Student: The target is an aldehyde dehydrogenase from Eubacteriales.

Target sequence: MKKDLEQQIYFEDMEIGDKVVSVGRTITEADIVSFAGLTGDYNTLHTDAEFAKGSIAGQRLAHGMLPLTYSSGLFTRTSYNQAMMAQMAALTEINWKFKKPVLIGDTIHVEQEVIEKADPRPESDMGKVIFLRTIFNQRGEIVQQGEFKQLIRKYPK

Starting minibinder: MNAKEALEKAEKTLSEFDSTLGDWFKRFVNRGDNDKERLELALNFLRQLQEQFENPEILPEELLADPEFQKAVYELAEMVEKALEEVN

Backbone model:
């Protein structure tokens, strides 16, 4: 069996249960400082080490949005995304749950799975795919999880 | 219940709901140099959890909304407060 590592996949090629696991990314102080600067979110739990020392976390923690945002880059670097990315037409919905906080020094990675396909407009050149995206920490615990709903191009006519 | 027993029960109970929370509790109270300081830190920790029931901040809503977790936190705070009174 031959495999073309540069082969593109289209909506019709995607199957429920298709799954990929990303590389890891360690969250550093620099990541949190940069994210605060990018977003303007300078809440003291993320930016004031003395304040955070007195919190139940005992140190600064990442903004809830930081791991979600970083998960985009982690998925983008997977082979699955590289095979499909030319066919990605739109991200239409994110539905997201925050399950555990992320601290400086934690390493996160992403697992993404196709959990639903729909073709509600058969005449359209796009179909709808729902991915379940899960962010794990270095202990194998789920820290965040949710659905990404995307429109994926079909084969050219 | 003496200080060591109260602290051990609080850690165990919190760990049963969330192992990270148990670890944080242990590290937080271990900043104290003696039983009195450790009980004061334990009470502080538990009262921070109680505040999050109304104003979620650090912990997920799913855990904070669990009525058994809420009940456990209030009971642990009462236990620790009584132990602290006995040390004073």
């Amino acid at each position: 069996m031959k495999k073309d590592l540069e082969q593109q996949i289209y909506f019709e090629d995607m199957e429920i249960g298709d799954k990929v696991v990303s590389v890891g990314r360690t969250i550093t102080e620099a990541d949190i400082v940069s994210f605060a600067g990018l977003t303007g979110d300078y809440n003291t739990l993320h930016t004031d080490a003395e304040f955070a020392k007195g919190s139940i976390a005992g140190q600064r923690l990442a903004h809830g949005m930081l791991p979600l945002t970083y998960s985009s880059g982690l998925f983008t670097r997977t082979s699955y995304n590289q095979a499909m990315m030319a066919q990605m037409a739109a991200l239409t919905e994110i539905n997201w749950k925050f399950k555990k906080p992320v601290l400086i020094g934690d390493t996160i990675h992403v697992e993404q799975e196709v959990i639903e396909k729909a073709d509600p407009r058969p005449e359209s050149d796009m179909g709808k795919v729902i991915f379940l995206r899960t962010i794990f920490n270095q202990r194998g615990e789920i820290v965040q999880q949710g659905e990404f709903k995307q429109l994926i191009r079909k084969y050219p006519k | 219940m003496n200080a060591k027993e109260a602290l051990e029960k609080a850690e165990k109970t919190l760990s049963e709901f969330d192992s990270t929370l148990g670890d944080w509790f242990k590290r937080f109270v271990n900043r104290g140099d003696n039983d009195k300081e450790r009980l004061e830190l334990a009470l502080n920790f538990l009262r921070q959890l109680q505040e999050q029931f109304e104003n979620p901040e650090i912990l997920p809503e799913e855990l904070l909304a669990d009525p058994e977790f809420q009940k456990a936190v209030y009971e642990l705070a009462e236990m620790v407060e009584k132990a602290l009174e006995e040390v004073n």

Tutor: Every structure and binding effect here is a computer prediction, not a measurement.

Student: What happens with Gln48→Met, Ile58→Lys and Leu59→His in the binder?

Tutor: The mutant is predicted to be strongly deleterious, and it has no reliable pose. Originally all three residues touch target Ile56, and Gln48 hydrogen-bonds to the target backbone at Gly54 and Ile56. Methionine cannot replace both bonds, and the other substitutions make a greasy contact more polar, but their effects can't be separated.

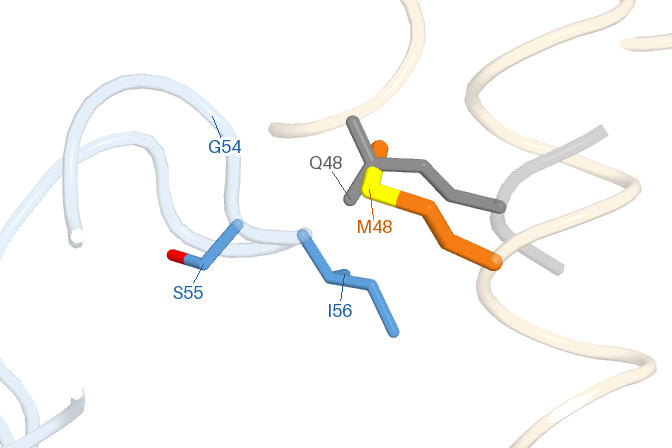
Gln48→Met beside target Gly54, Ser55 and Ile56, with the old side chain gray, the new one orange and target residues blue. These views use one predicted model apiece and draw its polar contacts as dashes; a bond that most other predictions lack is treated as absent in the text.

Student: And Ile58→Val?

Tutor: That is predicted to be deleterious. Both side chains rest against target Leu45, Ile56 and Leu61, so the contacts don't explain it. Perhaps valine, one carbon smaller, fills the space less well.

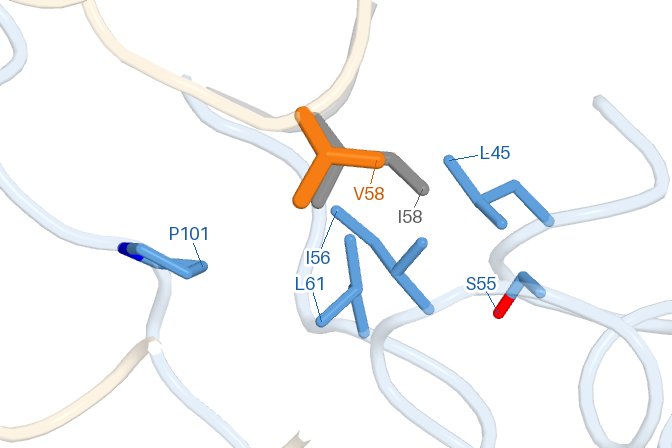
Ile58→Val with target Leu45, Ile56 and Leu61.

Student: What about Arg31→Tyr?

Tutor: It is predicted to be strongly deleterious. Arg31 reaches from helix 2 to hydrogen-bond with the backbone of target Lys53. With tyrosine, no dependable pose emerges, possibly because a rigid ring cannot mimic that long, flexible donor.

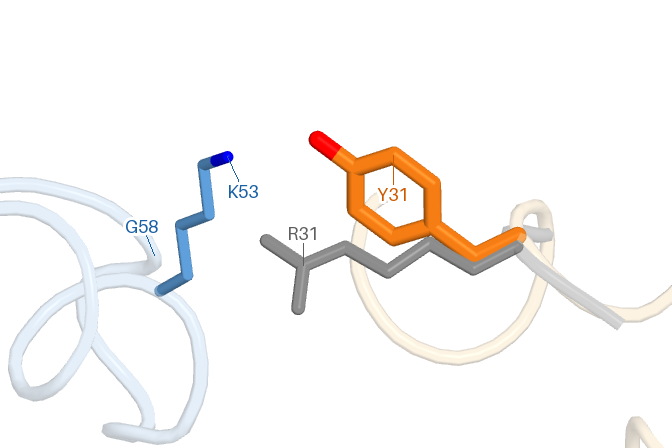
Arg31→Tyr near target Lys53 and Gly58.

Student: How does Glu61→Trp fare?

Tutor: This mutation is predicted to be beneficial and joins the running best. The loop glutamate had no stable contact, whereas tryptophan lies against target Lys100 and Pro101 and hydrogen-bonds to the Lys99 backbone. Binder Pro60 shifts onto target Gly64 and Phe98, and binder Glu62 pairs backbones with Phe98. Binder Glu57 and Ile58 give up some packing, but the ring seems to anchor the loop in a better position.

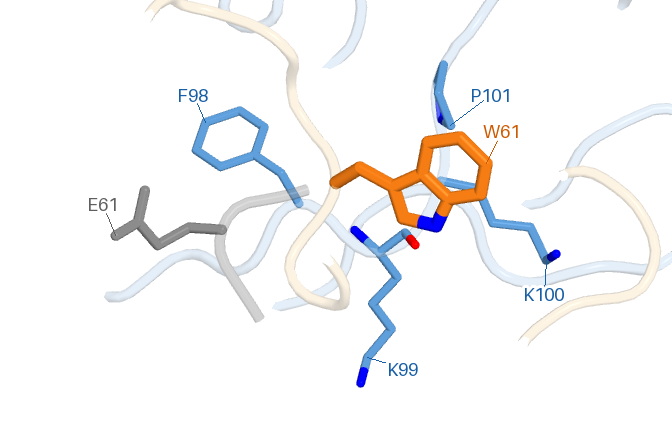
Glu61→Trp with target Phe98, Lys99, Lys100 and Pro101, the old binder laid onto the new pose.

Student: Suppose we add Trp24→Phe, Gln48→Asn and Pro60→Met.

Tutor: Together they are predicted to be deleterious. Phe24 keeps tryptophan's contacts with target Ile56, Ala57, Pro101 and Leu103, and Met60 additionally reaches target Met65. The shorter Asn48 keeps its bond to target Gly54 but loses Ser55 and Ile56, making it a plausible, unproven cause.

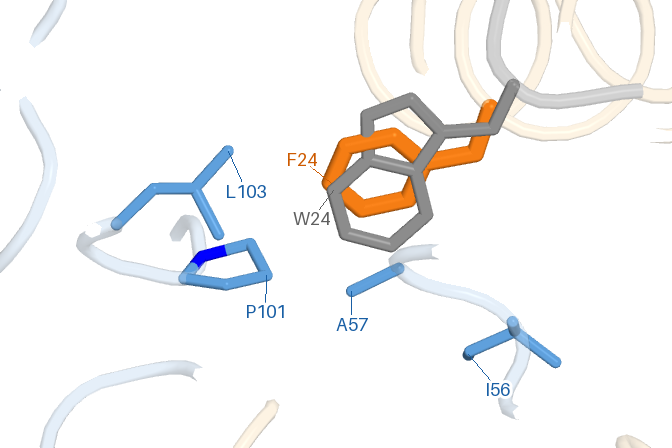
Trp24→Phe among target Ile56, Ala57, Pro101 and Leu103.

Student: What does Gln48→Asp do?

Tutor: It is predicted to be strongly deleterious. Aspartate only grazes target Gly54 and Ile56, and both of glutamine's hydrogen bonds disappear. This helix 3 position probably needs the amide's reach and its ability to donate hydrogen bonds.

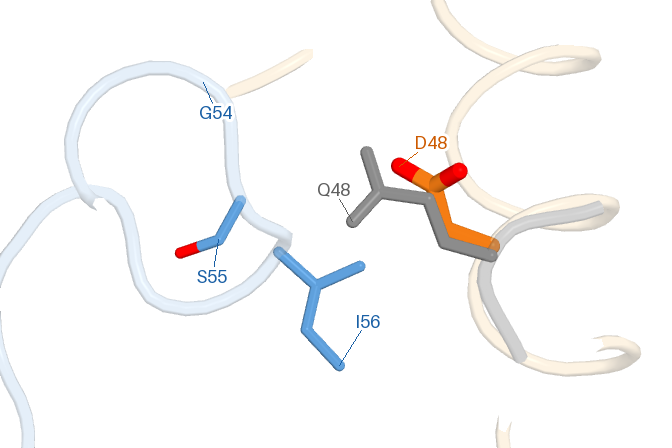
Gln48→Asp beside target Gly54, Ser55 and Ile56.

Student: And Phe45→Ile?

Tutor: That mutation is predicted to be strongly deleterious. Isoleucine still touches target Ile56, but binder Gln48, a helical turn away, loses its hold on target Ser55 and Ile56. The ring may keep this patch in shape.

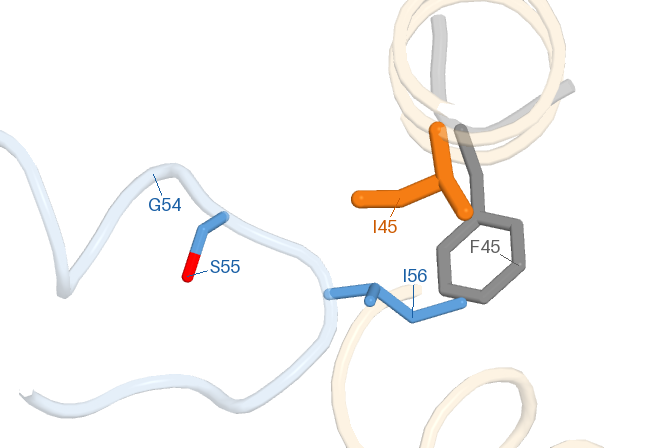
Phe45→Ile near target Gly54, Ser55 and Ile56.

Student: How about Glu57→Asp?

Tutor: The change is predicted to be neutral, so the running best keeps glutamate. Neither acid makes a lasting target contact from this loop position, which may be why length matters little.

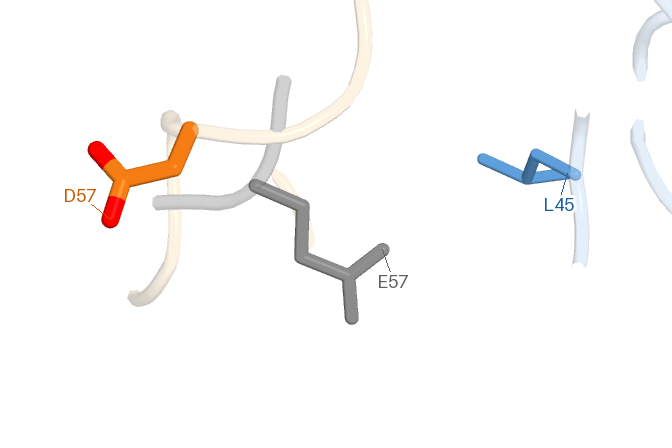
Glu57→Asp near target Leu45.

Student: What if Phe45→Val, Pro60→Ile and Trp61→Glu come together?

Tutor: The combination is predicted to be strongly deleterious, with no trustworthy pose. It removes the ring against target Ile56, the proline against Phe98 and the ring against Lys100 and Pro101. Losing both aromatics probably matters, though this mutant can't apportion the cost.

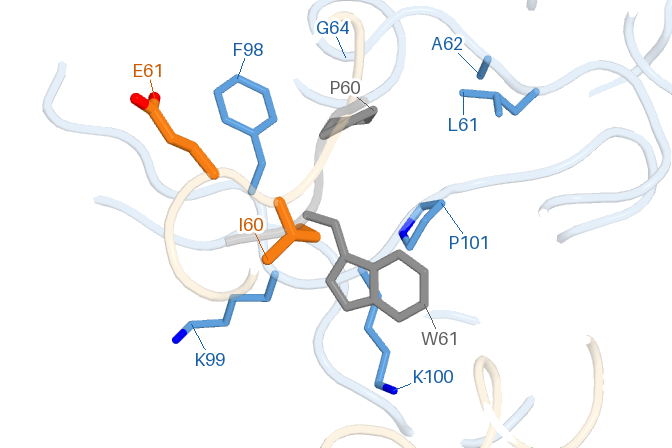
Pro60→Ile and Trp61→Glu near target Gly64, Phe98, Lys100 and Pro101, the mutant laid onto the earlier design's pose.

Student: And Phe45→Trp?

Tutor: It is predicted to be neutral, and phenylalanine stays. Tryptophan preserves the packing against target Ile56 and adds a hydrogen bond to its backbone, without a net gain. Either large aromatic seems to serve.

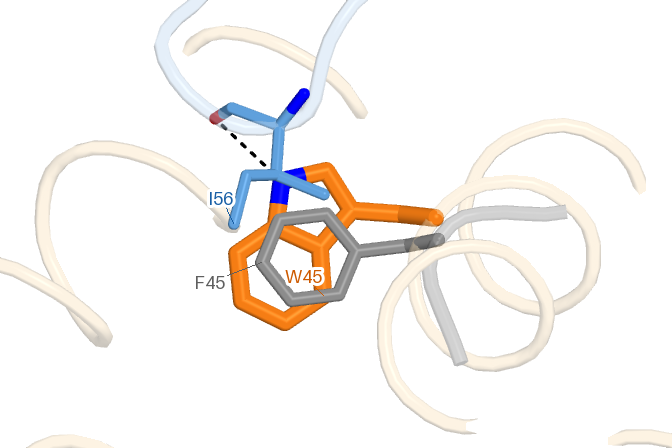
Phe45→Trp against target Ile56.

Student: What about Thr20→Tyr, Ile58→Val and Trp61→Gln?

Tutor: This mutant is predicted to be strongly deleterious. Tyr20 trades threonine's hydrogen bond to target Lys100 for packing on Lys100 and Pro101. Val58 meets target Leu45, Ile56 and Leu61, more than Ile58 touches in the running best. Gln61, however, holds nothing, and the loop leaves target Phe98. That suggests a lost anchor, though any of the three could contribute.

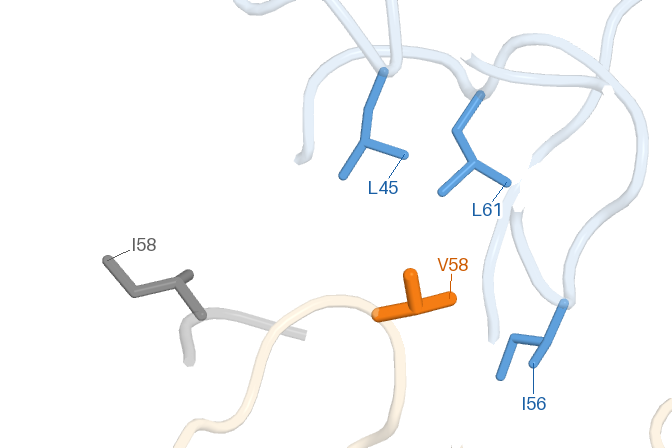
Ile58→Val with target Leu45, Ile56 and Leu61, the old binder laid onto the new pose.

Student: And Leu49→Ala, Glu57→Gln and Trp61→Ala?

Tutor: The set is predicted to be deleterious. Ala49 loses leucine's contact with target Ile56, Ala61 loses all of tryptophan's, and the loop again releases target Phe98. Gln57 picks up target Leu45, apparently too little to compensate.

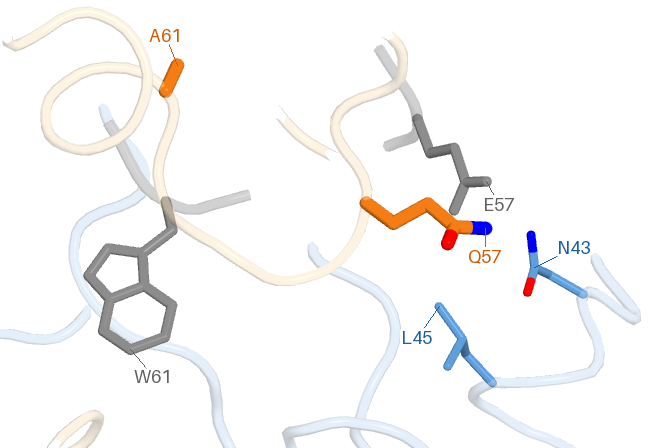
Trp61→Ala and Glu57→Gln with target Asn43 and Leu45, the old binder laid onto the new pose.

Student: How does Arg27→Trp do?

Tutor: It is predicted to be deleterious. Arg27, on helix 2, has no persistent contact in the running best, while tryptophan touches target Gly58. The contacts don't account for the decline, and an extra one is no guarantee of improvement.

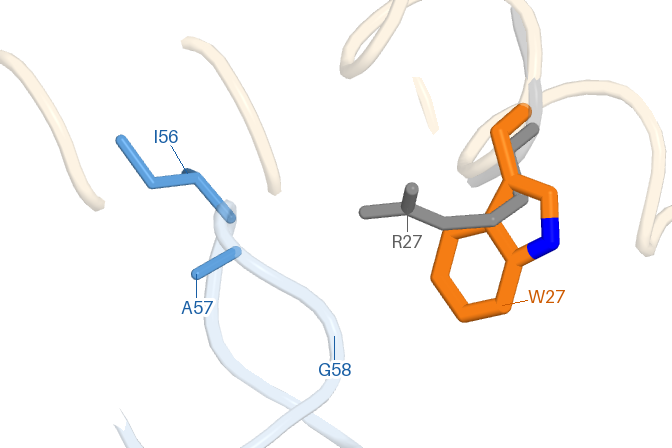
Arg27→Trp near target Ile56, Ala57 and Gly58.

Student: What about Phe45→Val alone?

Tutor: By itself it is predicted to be strongly deleterious. Valine still meets target Ile56, but binder Gln48 no longer packs there. As with isoleucine, a smaller branched side chain seems unable to stand in for a ring.

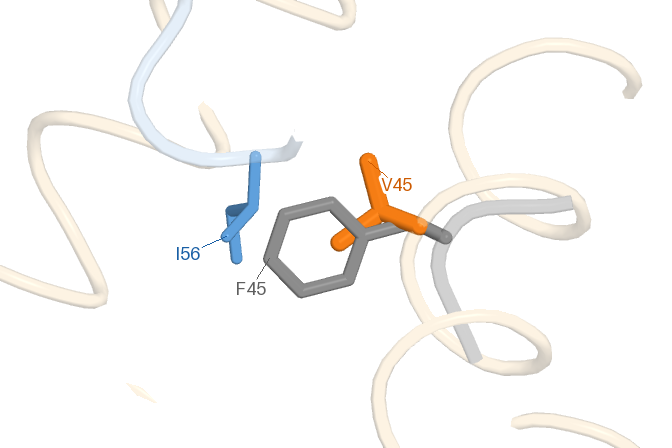
Phe45→Val against target Ile56.

Student: And Trp61→Ala alone?

Tutor: This too is predicted to be deleterious. The contacts with target Lys99, Lys100 and Pro101 vanish, and binder Pro60 and Glu62 let go of target Phe98. With nothing else mutated, this supports the idea that tryptophan positions its neighbours.

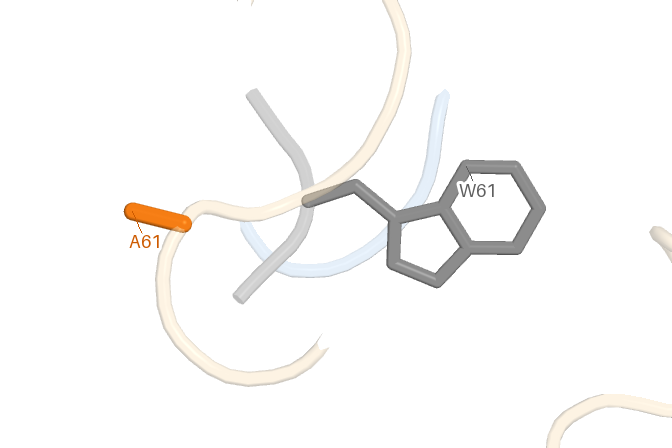
Trp61→Ala, with the old binder laid onto the new pose and no target residue close enough to draw.

Student: What does Pro60→Gly do?

Tutor: The swap is predicted to be neutral and isn't kept. Proline's packing on target Gly64 and Phe98 goes, as does binder Trp61's bond to target Lys99. Glycine forms a backbone hydrogen bond with target Lys100, which may offset those losses.

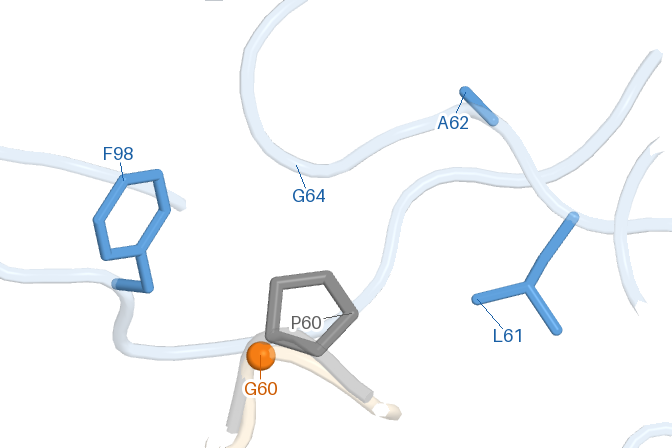
Pro60→Gly near target Leu61, Ala62, Gly64 and Phe98.

Student: And Arg38→Lys, Leu41→Ala and Leu63→Val?

Tutor: The trio is predicted to be beneficial and enters the running best. Positions 38 and 41 lie in helix 3 and position 63 in a loop, and none steadily touches the target before or after. Binder Pro60 even loses its packing on target Gly64, and binder Glu62 its packing on Lys99. The contacts leave the gain unexplained, and no single mutation can be credited.

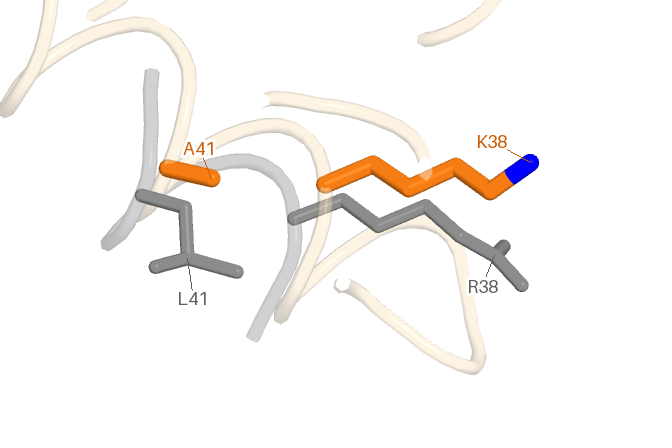
Arg38→Lys and Leu41→Ala, with no target residue close enough to draw.

Student: Which design is best overall?

Tutor: The one carrying Arg38→Lys, Leu41→Ala, Glu61→Trp and Leu63→Val. It is predicted to be far better than the start, with a confidently modelled interface.

Final sequence: MNAKEALEKAEKTLSEFDSTLGDWFKRFVNRGDNDKEKLEAALNFLRQLQEQFENPEILPWEVLADPEFQKAVYELAEMVEKALEEVN

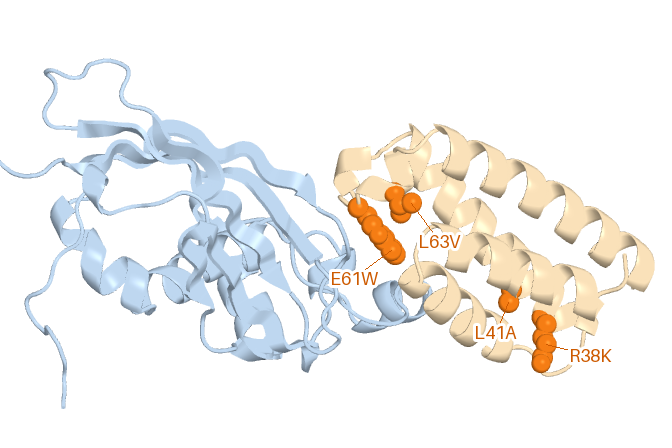
The final complex, with the target pale blue, the binder pale orange and side chains that differ from the start as orange spheres.

Student: So what does this target want from a binder?

Tutor: The predictions favor covering target Ile56 with large hydrophobic side chains while hydrogen-bonding to the backbone around it. That means phenylalanine or tryptophan at binder position 45, glutamine at 48, and arginine at 31 for target Lys53. Binder Arg27 also bonds to the backbone of target Ile56 and Ala57 in the final model. Binder Trp24 spans target Ile56 and Pro101, though it was never mutated alone.

They also favor a second foothold along target Phe98 to Pro101. There binder Trp61 supplies a broad ring and appears to help Glu62 pair with the target strand. Binder Asp18 and Glu62 form salt bridges with target Lys100 and Lys99, respectively, and Thr20 hydrogen-bonds to Lys100. Binder positions 57 and 60 tolerate aspartate and glycine, respectively.

The predictions argue against branched aliphatic residues at binder position 45, aspartate at 48, tyrosine at 31, tryptophan at 27, and giving up the ring at 61.